Variants of a minibinder against Bacillus subtilis acylphosphatase

The target was acylphosphatase from Bacillus subtilis: MLQYRIIVDGRVQGVGFRYFVQMEADKRKLAGWVKNRDDGRVEILAEGPENALQSFVEAVKNGSPFSKVTDISVTESRSLEGHHRFSIVYS

The starting binder was: MKRTKEDYSEKELEMLKEIGETFLENPDKDPKEVVDMLVKRFGLEPMDIVFGLLLYITVFMDSEKEKKKFLKNLKKAFKDPKEFDKILDAFEN

This is the structural model for those sequences.
């Protein structure tokens, strides 16, 4: 069980991308959250098995049809926050 | 962040127009059937079509009255209207 903190840049806000992220996380039974940052990027915290997290990152890189991911940054940690579901955080 | 025509390529704008105009041009059909038709036409997931419709009104519609009418009709494609409300909140906020 690991935690990934993911920062996604590109055409990723206002295009349904957080819903896409939630769906991809739910498919893999990952817990955590996704939120829009004030700087136009999307921030994701995802917790689960390493293989599920790696597959999830690949899905996030590919994005949804009307999004365009231009950069992604992943930070791994063994410290878990203990989320039990994956949620969209609203501003 | 509110998307505009400048955020998309010409090819992407043509696709958004086709999605949105097909939905507008079939007002007497069940909205779910129109969404399913677009899913098949474009080979996309149903929710991708829904977000395409939301982007269409964002990028191409100026009238808040017409946007509201469009959204009311699109909401009928959902078995649970509360799920549409959540999707719309995530799209807008």
């Amino acid at each position: 069980m690991l935690q990934y903190r993911i920062i996604v840049d590109g055409r990723v806000q206002g295009v349904g991308f957080r819903y896409f992220v939630q769906m991809e996380a739910d498919k893999r039974k990952l817990a955590g959250w996704v939120k829009n940052r004030d700087d136009g990027r999307v921030e994701i915290l995802a917790e689960g098995p390493e293989n599920a997290l790696q597959s999830f990152v690949e899905a996030v890189k590919n994005g949804s049809p009307f999004s365009k991911v231009t950069d992604i940054s992943v930070t791994e940690s063994r410290s878990l926050e203990g989320h039990h579901r994956f949620s969209i955080v609203y501003s | 962040m509110k998307r505009t025509k400048e955020d998309y390529s010409e090819k992407e704008l043509e696709m958004l127009k086709e999605i949105g105009e097909t939905f507008l041009e079939n007002p007497d059909k069940d909205p779910k059937e129109v969404v399913d038709m677009l899913v098949k036409r474009f080979g996309l997931e149903p929710m991708d079509i829904v977000f395409g419709l939301l982007l269409y009104i964002t990028v191409f519609m100026d009238s808040e009255k017409e946007k509201k009418k469009f959204l009311k009709n699109l909401k009928k494609a959902f078995k649970d209207p509360k799920e549409f409300d959540k999707i719309l909140d995530a799209f807008e906020n």

All structures and binding outcomes here were computed, and none was measured.

The first mutant was Arg3→Gln + Phe51→Met + Ala90→Thr. Binder loop residue Arg3 touched target Arg11, Gln13 and Val15; Phe51 in helix 3 met target Gly16 and Tyr19; Ala90 in helix 5 met target Arg18 and Tyr90. Predicted binding was about level with the start, which remained the current lead. Thr90 added hydrogen bonds to both tyrosines while Gln3 left Arg11, perhaps offsetting changes.

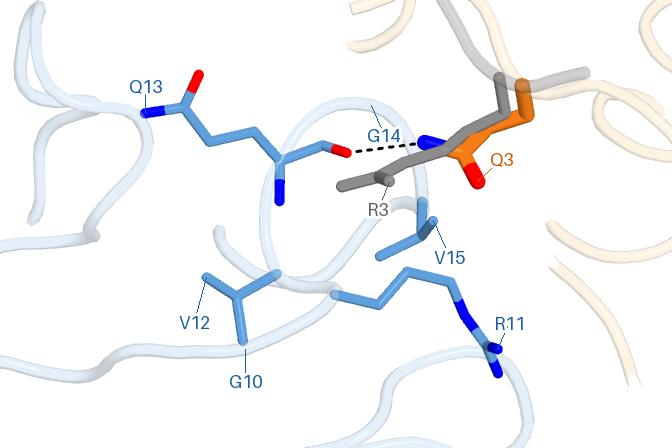
Arg3→Gln near target Arg11, Gln13 and Val15, with the old side chain gray, the new orange and target residues blue. In every panel, a dashed line is a polar contact in that particular model; the text follows the consensus of the predictions, so the two can differ.

In Met47→Val + Phe91→Met, the old residues rested against target Tyr19 from helix 3 and target Gly14 and Val15 from helix 5, respectively. The prediction was a slightly improved binder, which became the current lead. Met91 kept its partners, and Val47 also reached target Met23, suggesting that a compact side chain suited that helix.

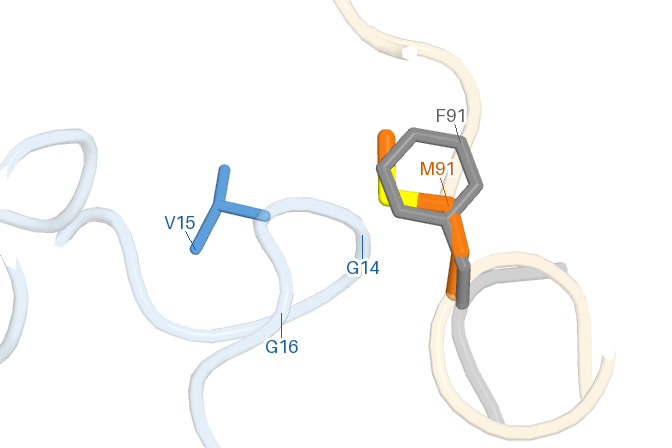
Phe91→Met beside target Gly14, Val15 and Gly16.

Met1→Lys + Phe51→Glu changed a terminus that grazed the target and the ring covering target Gly16 and Tyr19. Predicted affinity trailed the current lead's by far. Glu51 lost Tyr19, and placing a carboxylate in this nonpolar patch was probably costly.

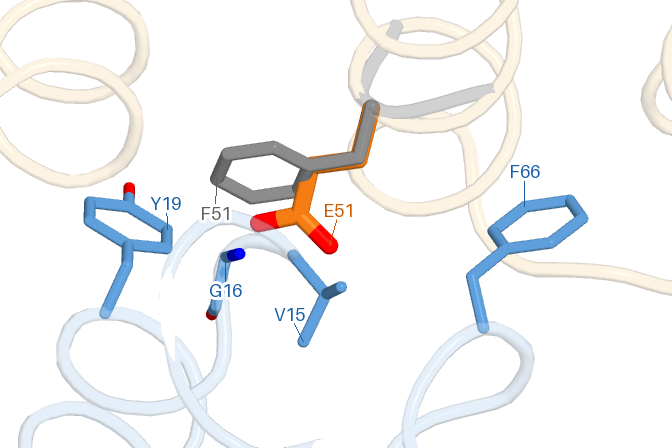
Phe51→Glu near target Gly16 and Tyr19.

Glu12→Trp + Leu55→Tyr + Met91→Gln replaced helix 1's salt bridge to target Arg11, a helix 3 leucine against target Val15 and Phe66, and the methionine beside target Gly14 and Val15. Compared with the current lead, it showed a large predicted loss of affinity. The binder could not be placed reliably, so contacts cannot explain the loss.

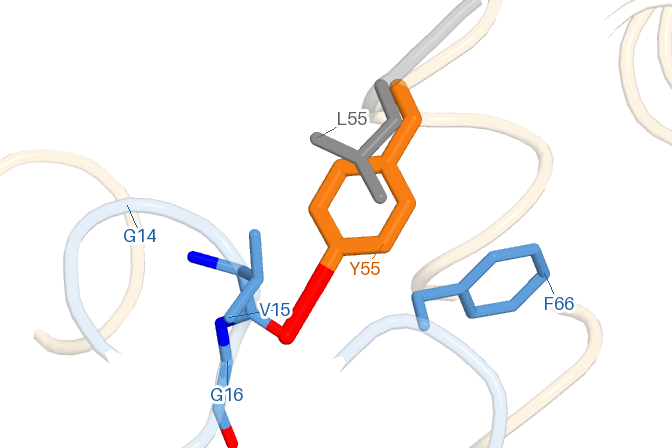
Leu55→Tyr near target Val15 and Phe66.

Glu66→Asp + Ala90→Asp altered a helix 4 residue with no lasting target contact and the alanine beside target Arg18 and Tyr19. Predicted binding worsened. Asp90 formed a salt bridge with Arg18, which may not have repaid the cost of stripping water from its charge.

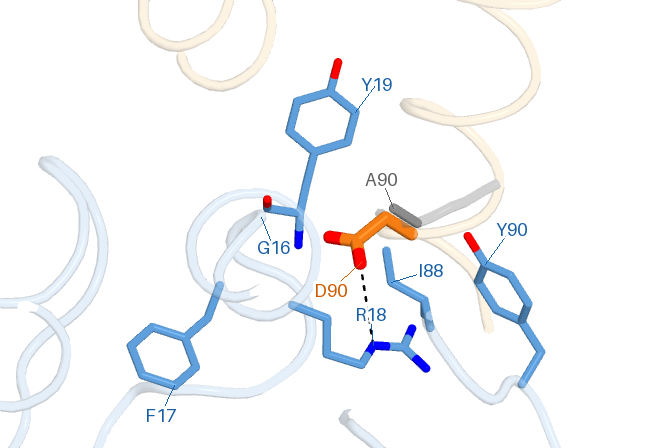
Ala90→Asp near target Arg18, Tyr19 and Tyr90.

Arg3→Gln + Phe51→Met + Ala90→Thr then recurred, now alongside binder Val47 and Met91. The old contacts were as before, except that Ala90 lay against target Tyr19 instead of Tyr90. The result was a slight gain in predicted binding, and all three replacements were kept. Gln3 again left target Arg11, Met51 kept its partners, and Thr90 reached target Ile88 and Tyr90. Their combined value apparently depended on the surrounding residues.

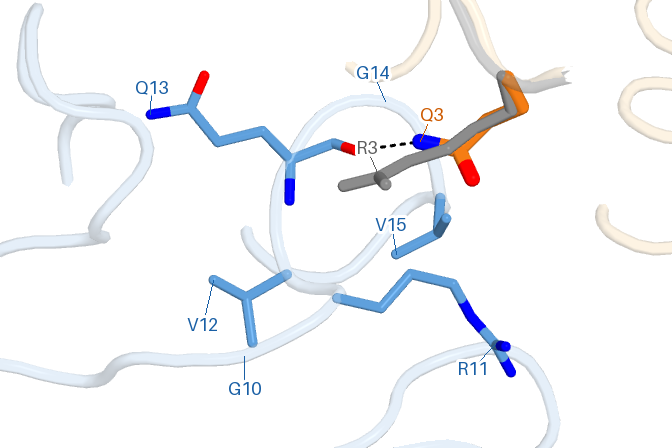
Arg3→Gln beside target Arg11, Gln13 and Val15.

In Asp48→Phe + Asn93→His, the helix 3 aspartate had touched target Pro65, while the terminal asparagine only brushed the target. This mutant was predicted to be slightly better and became the current lead. Phe48 spread across target Phe20, Ser64 and Pro65 while His93 stayed peripheral, so added nonpolar burial is plausible, though neither replacement was tested alone.

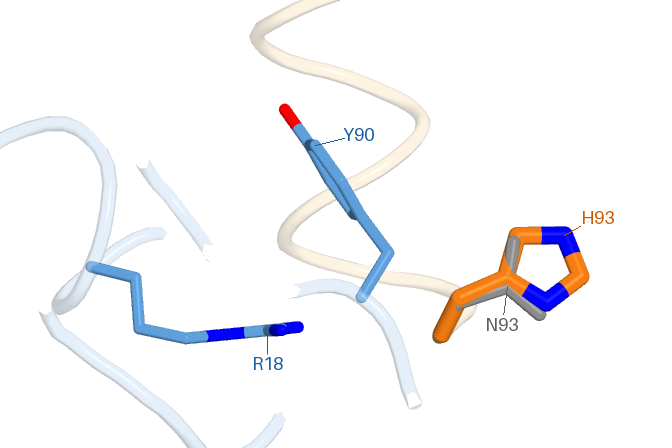
Asn93→His near target Arg18 and Tyr90.

Asp89→Ala + Met91→Phe changed helix 5 residues touching target Tyr90 and Val15, respectively. Predicted affinity roughly equalled that of the current lead, which stayed. Phe91 added target Gly14 and Gly16, but binder Leu55 lost Val15, possibly cancelling the benefit.

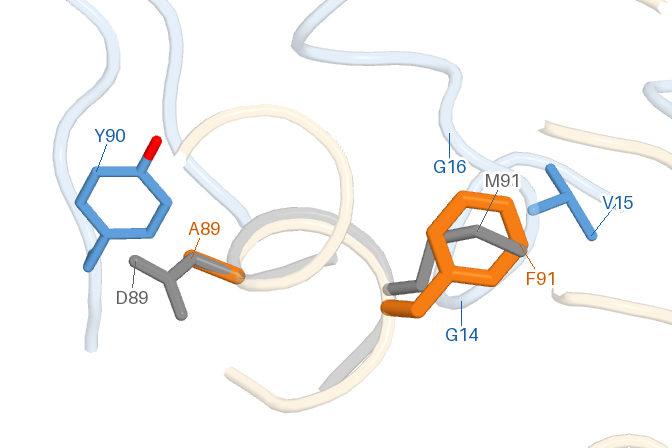
Asp89→Ala + Met91→Phe with target Gly14, Val15, Gly16 and Tyr90.

Lys86→Ala + Asp89→Ala trimmed helix 5, where the lysine met target Tyr19 and Gln22, and both residues met target Tyr90. Predicted affinity showed little change, and the mutant was not kept. Ala86 largely withdrew, while binder His93 gained a hydrogen bond to target Asn36 that may have compensated.

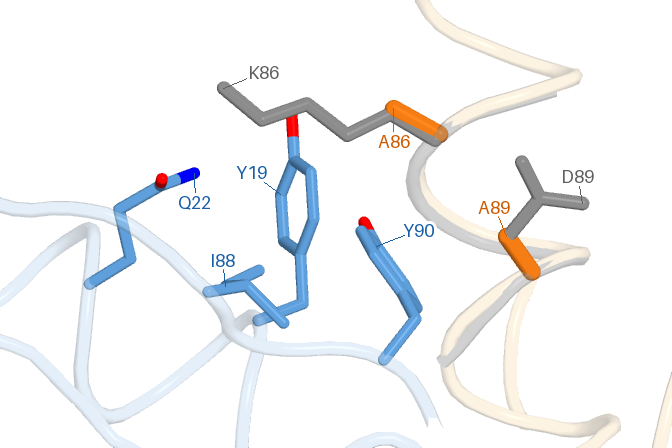
Lys86→Ala + Asp89→Ala with target Tyr19, Gln22 and Tyr90.

Tyr8→Phe + Asp89→Ala + Met91→Phe combined the earlier pair, facing target Tyr90 and Val15, with a loop replacement against target Arg11. Predicted binding improved slightly, making this the current lead. Phe8 stayed on Arg11, binder Gln3 joined it, and Phe91 covered target Gly14 through Gly16. Because the pair alone had been neutral, removing the tyrosine hydroxyl apparently tipped the balance.

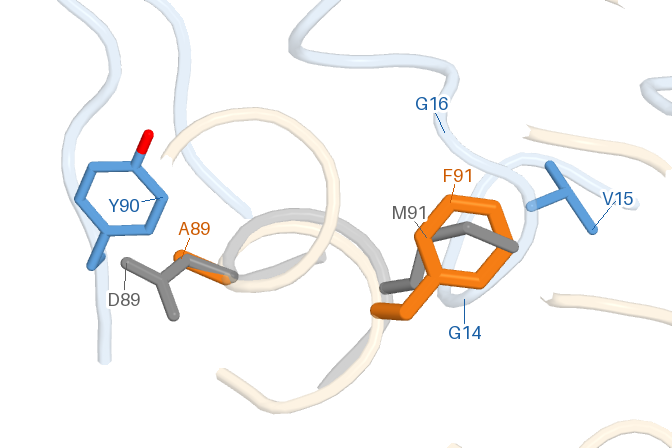
Asp89→Ala + Met91→Phe near target Val15 and Tyr90.

Val47→Trp + Phe91→Gln replaced the valine against target Tyr19 and Met23 and the ring over target Gly14 through Gly16. The result was a large loss of predicted binding. Trp47 added target Phe20, but binder Met51 lost Tyr19, and Gln91 only hydrogen-bonded to Gly14's backbone. Crowding and lost nonpolar cover could both have contributed.

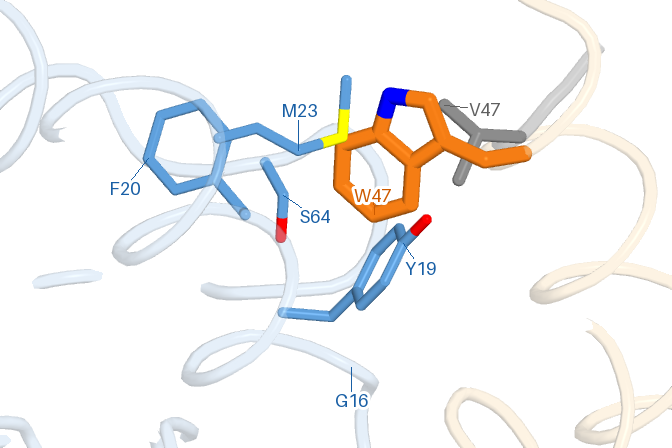
Val47→Trp near target Tyr19, Phe20 and Met23.

Phe8→Tyr + His93→Gln changed the ring on target Arg11 and the histidine that leaned on target Tyr90 and shared a backbone hydrogen bond with target Ser91. The prediction was an impaired binder. Gln93 traded those partners for target Asn36, and binder Gln3 lost Arg11, so either replacement could have been responsible.

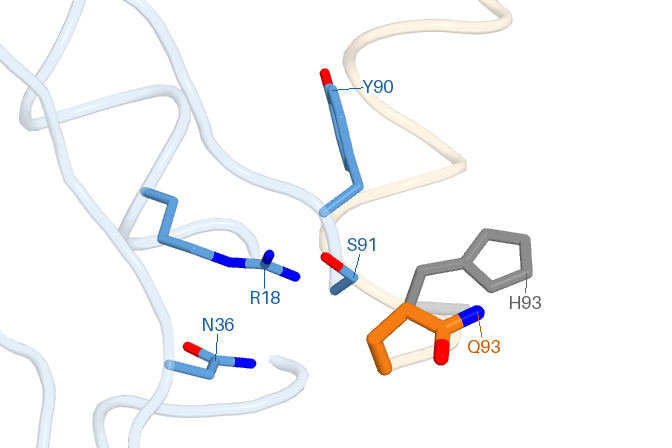
His93→Gln near target Asn36, Tyr90 and Ser91.

In Met51→Ile + Gly52→Met + Thr90→Val, the methionine had covered target Gly16 and Tyr19, the adjacent glycine grazed target Phe66, and the threonine met target Arg18, Tyr19, Ile88 and Tyr90. Predicted affinity fell far below the current lead's. Val90 kept its partners and Met52 reached target Pro65 and Phe66, but binder Ile51, Glu83 and Lys86 all lost Tyr19, which probably mattered more.

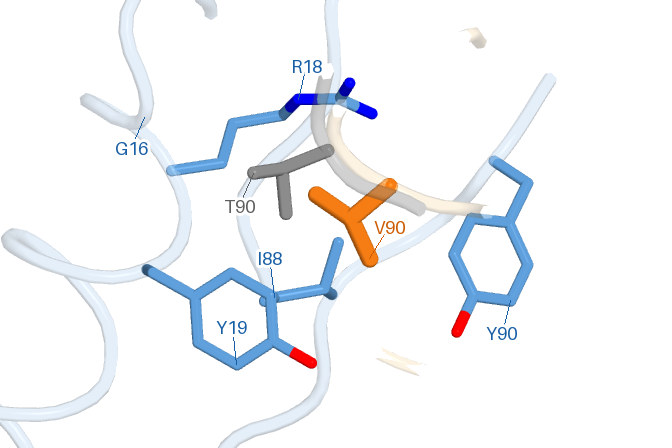
Thr90→Val among target Arg18, Tyr19, Ile88 and Tyr90.

Val47→Met + His93→Asn restored starting residues where valine touched target Tyr19 and Met23 and histidine met target Tyr90 and Ser91. Against the current lead, it showed a large predicted loss of affinity. Met47 kept its partners, but Asn93 shifted to target Arg18 and Asn36, and binder Glu83 lost its hydrogen bond to Tyr19, suggesting that helix 5 sat less well.

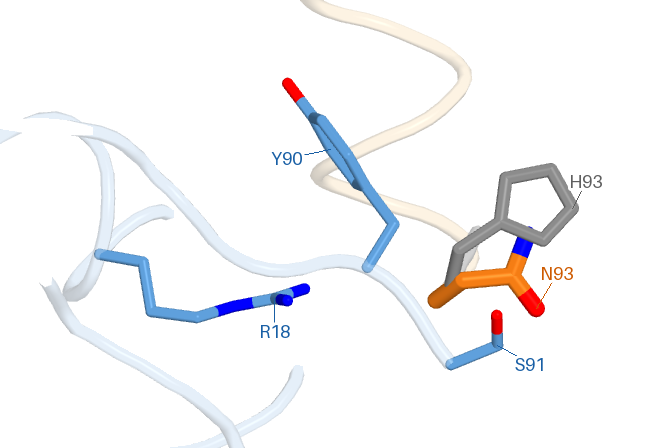
His93→Asn near target Arg18, Tyr90 and Ser91.

Glu45→Ile + Glu83→Ile replaced a loop residue skimming target Met23 and helix 5's hydrogen-bond partner for target Tyr19. Predicted binding worsened sharply. No dependable pose emerged, so any role for the lost charges or hydrogen bond remains conjecture.

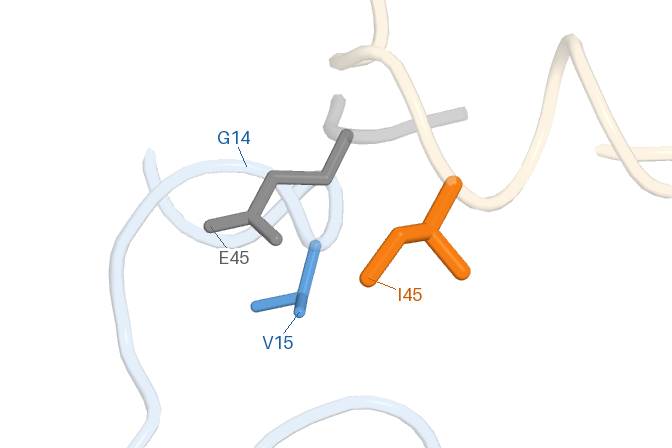
Glu45→Ile with target Gly14 and Val15, the old binder laid onto the new pose.

Leu16→Val + His93→Glu altered a helix 1 contact with target Phe66 and the terminus beside target Tyr90 and Ser91. The result was near parity in predicted binding, and the current lead stood. Val16 kept Phe66, and Glu93 formed a salt bridge with target Arg18, perhaps offset by contacts lost at binder Leu44, Phe48 and Leu55.

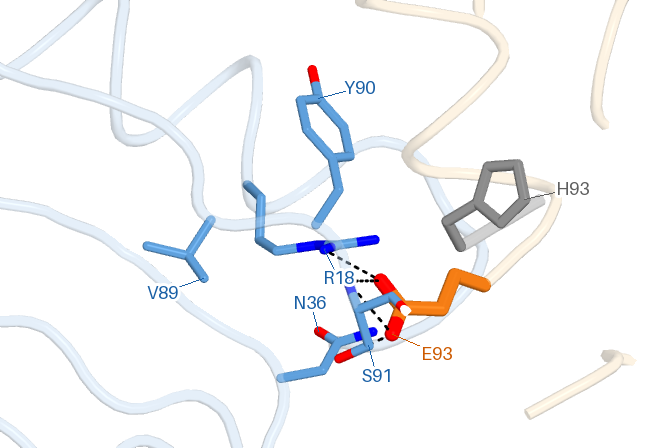
His93→Glu near target Arg18, Asn36 and Ser91.

Met15→Ile + Met51→Phe + Thr90→Asp changed another helix 1 contact with target Phe66, the methionine over target Gly16 and Tyr19, and the threonine spanning target Arg18, Tyr19, Ile88 and Tyr90. The prediction was a weaker binder. Ile15 and Phe51 retained those partners, while Asp90 bridged to Arg18 but lost Ile88. Aspartate again seemed ill suited here, although it was never tested alone.

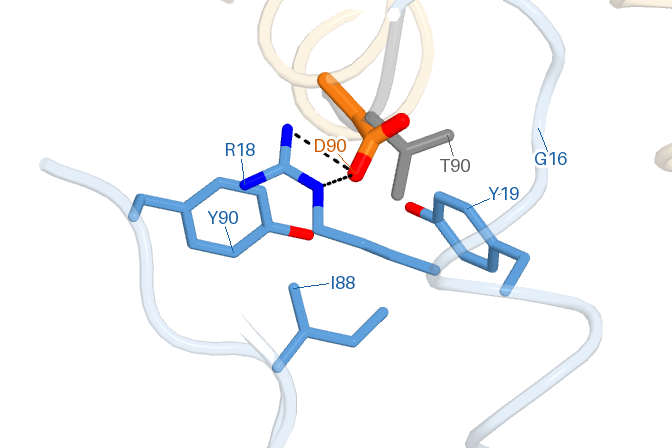
Thr90→Asp among target Arg18, Tyr19, Ile88 and Tyr90.

In Val47→Phe + Phe48→Ile + His93→Trp, the helix 3 pair had covered target Tyr19, Phe20, Met23, Ser64 and Pro65, and the histidine met target Tyr90 and Ser91. Predicted affinity lagged far behind the current lead's. Phe47 reached Phe20, but Ile48 kept only Pro65, Trp93 found no stable partner, and binder Thr90 lost its backbone hydrogen bond to target Arg18. The redistributed bulk may have unseated the binder.

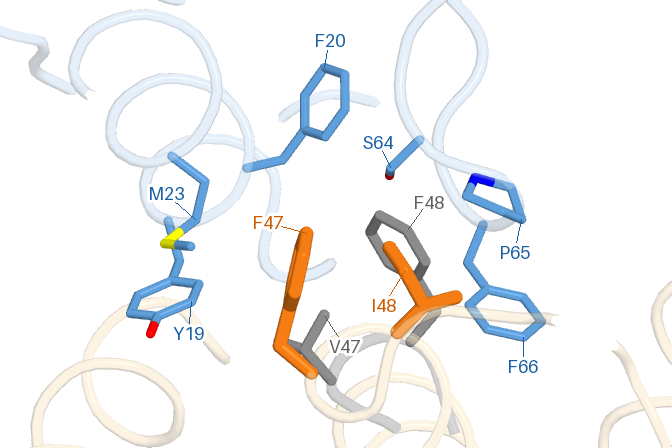
Val47→Phe + Phe48→Ile near target Tyr19, Phe20, Met23 and Pro65.

Val47→Met + Thr90→Val changed two residues that both touched target Tyr19. Compared with the current lead, predicted affinity dropped greatly. Both kept most of their contacts, yet binder Glu83 lost its hydrogen bond to Tyr19 and binder Lys86 no longer lay against that residue, suggesting an indirect cost.

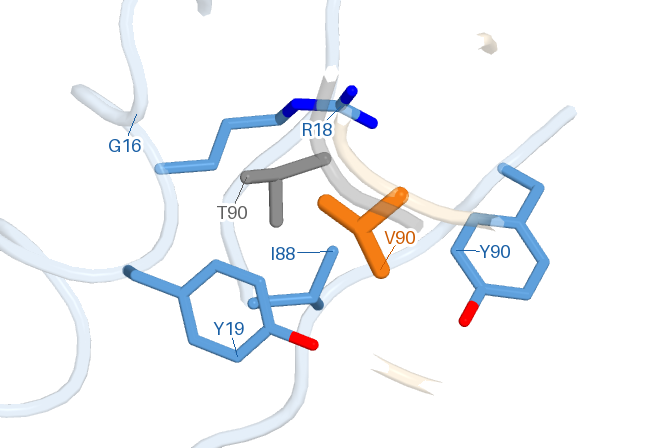
Thr90→Val beside target Arg18, Tyr19 and Tyr90.

The best design overall was the Tyr8→Phe + Asp89→Ala + Met91→Phe mutant, which also carried Gln3, Val47, Phe48, Met51, Thr90 and His93. Its slight gains added up to far better predicted binding than the start.

Its sequence was: MKQTKEDFSEKELEMLKEIGETFLENPDKDPKEVVDMLVKRFGLEPVFIVMGLLLYITVFMDSEKEKKKFLKNLKKAFKDPKEFDKILATFEH

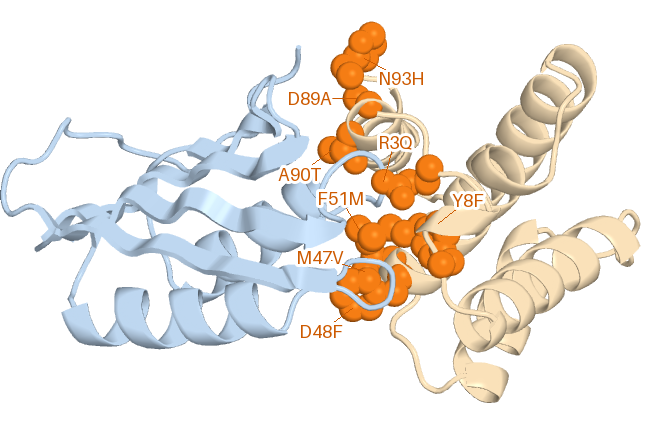
The final complex, with the target pale blue, the binder pale orange and side chains differing from the start as orange spheres.

The predictions favored a largely nonpolar binder face: compact valine at 47 against target Tyr19 and Met23, phenylalanine at 48 over target Phe20 and Pro65, and methionine or phenylalanine at 51 and 91 along target Gly14 through Gly16. Binder Met15, Leu16 and Leu55 covered target Phe66. Around this core they favored Phe8 and Glu12 beside target Arg11, Glu83 hydrogen-bonded to target Tyr19, threonine at 90, and histidine or glutamate at 93.

They disfavored mutants with larger side chains at binder position 47, acids at 51 or 90, valine at 90, or glutamine at 91, although each came with other replacements. Above all, they favored keeping target Tyr19 well surrounded, since new contacts elsewhere seldom made up for disturbing it.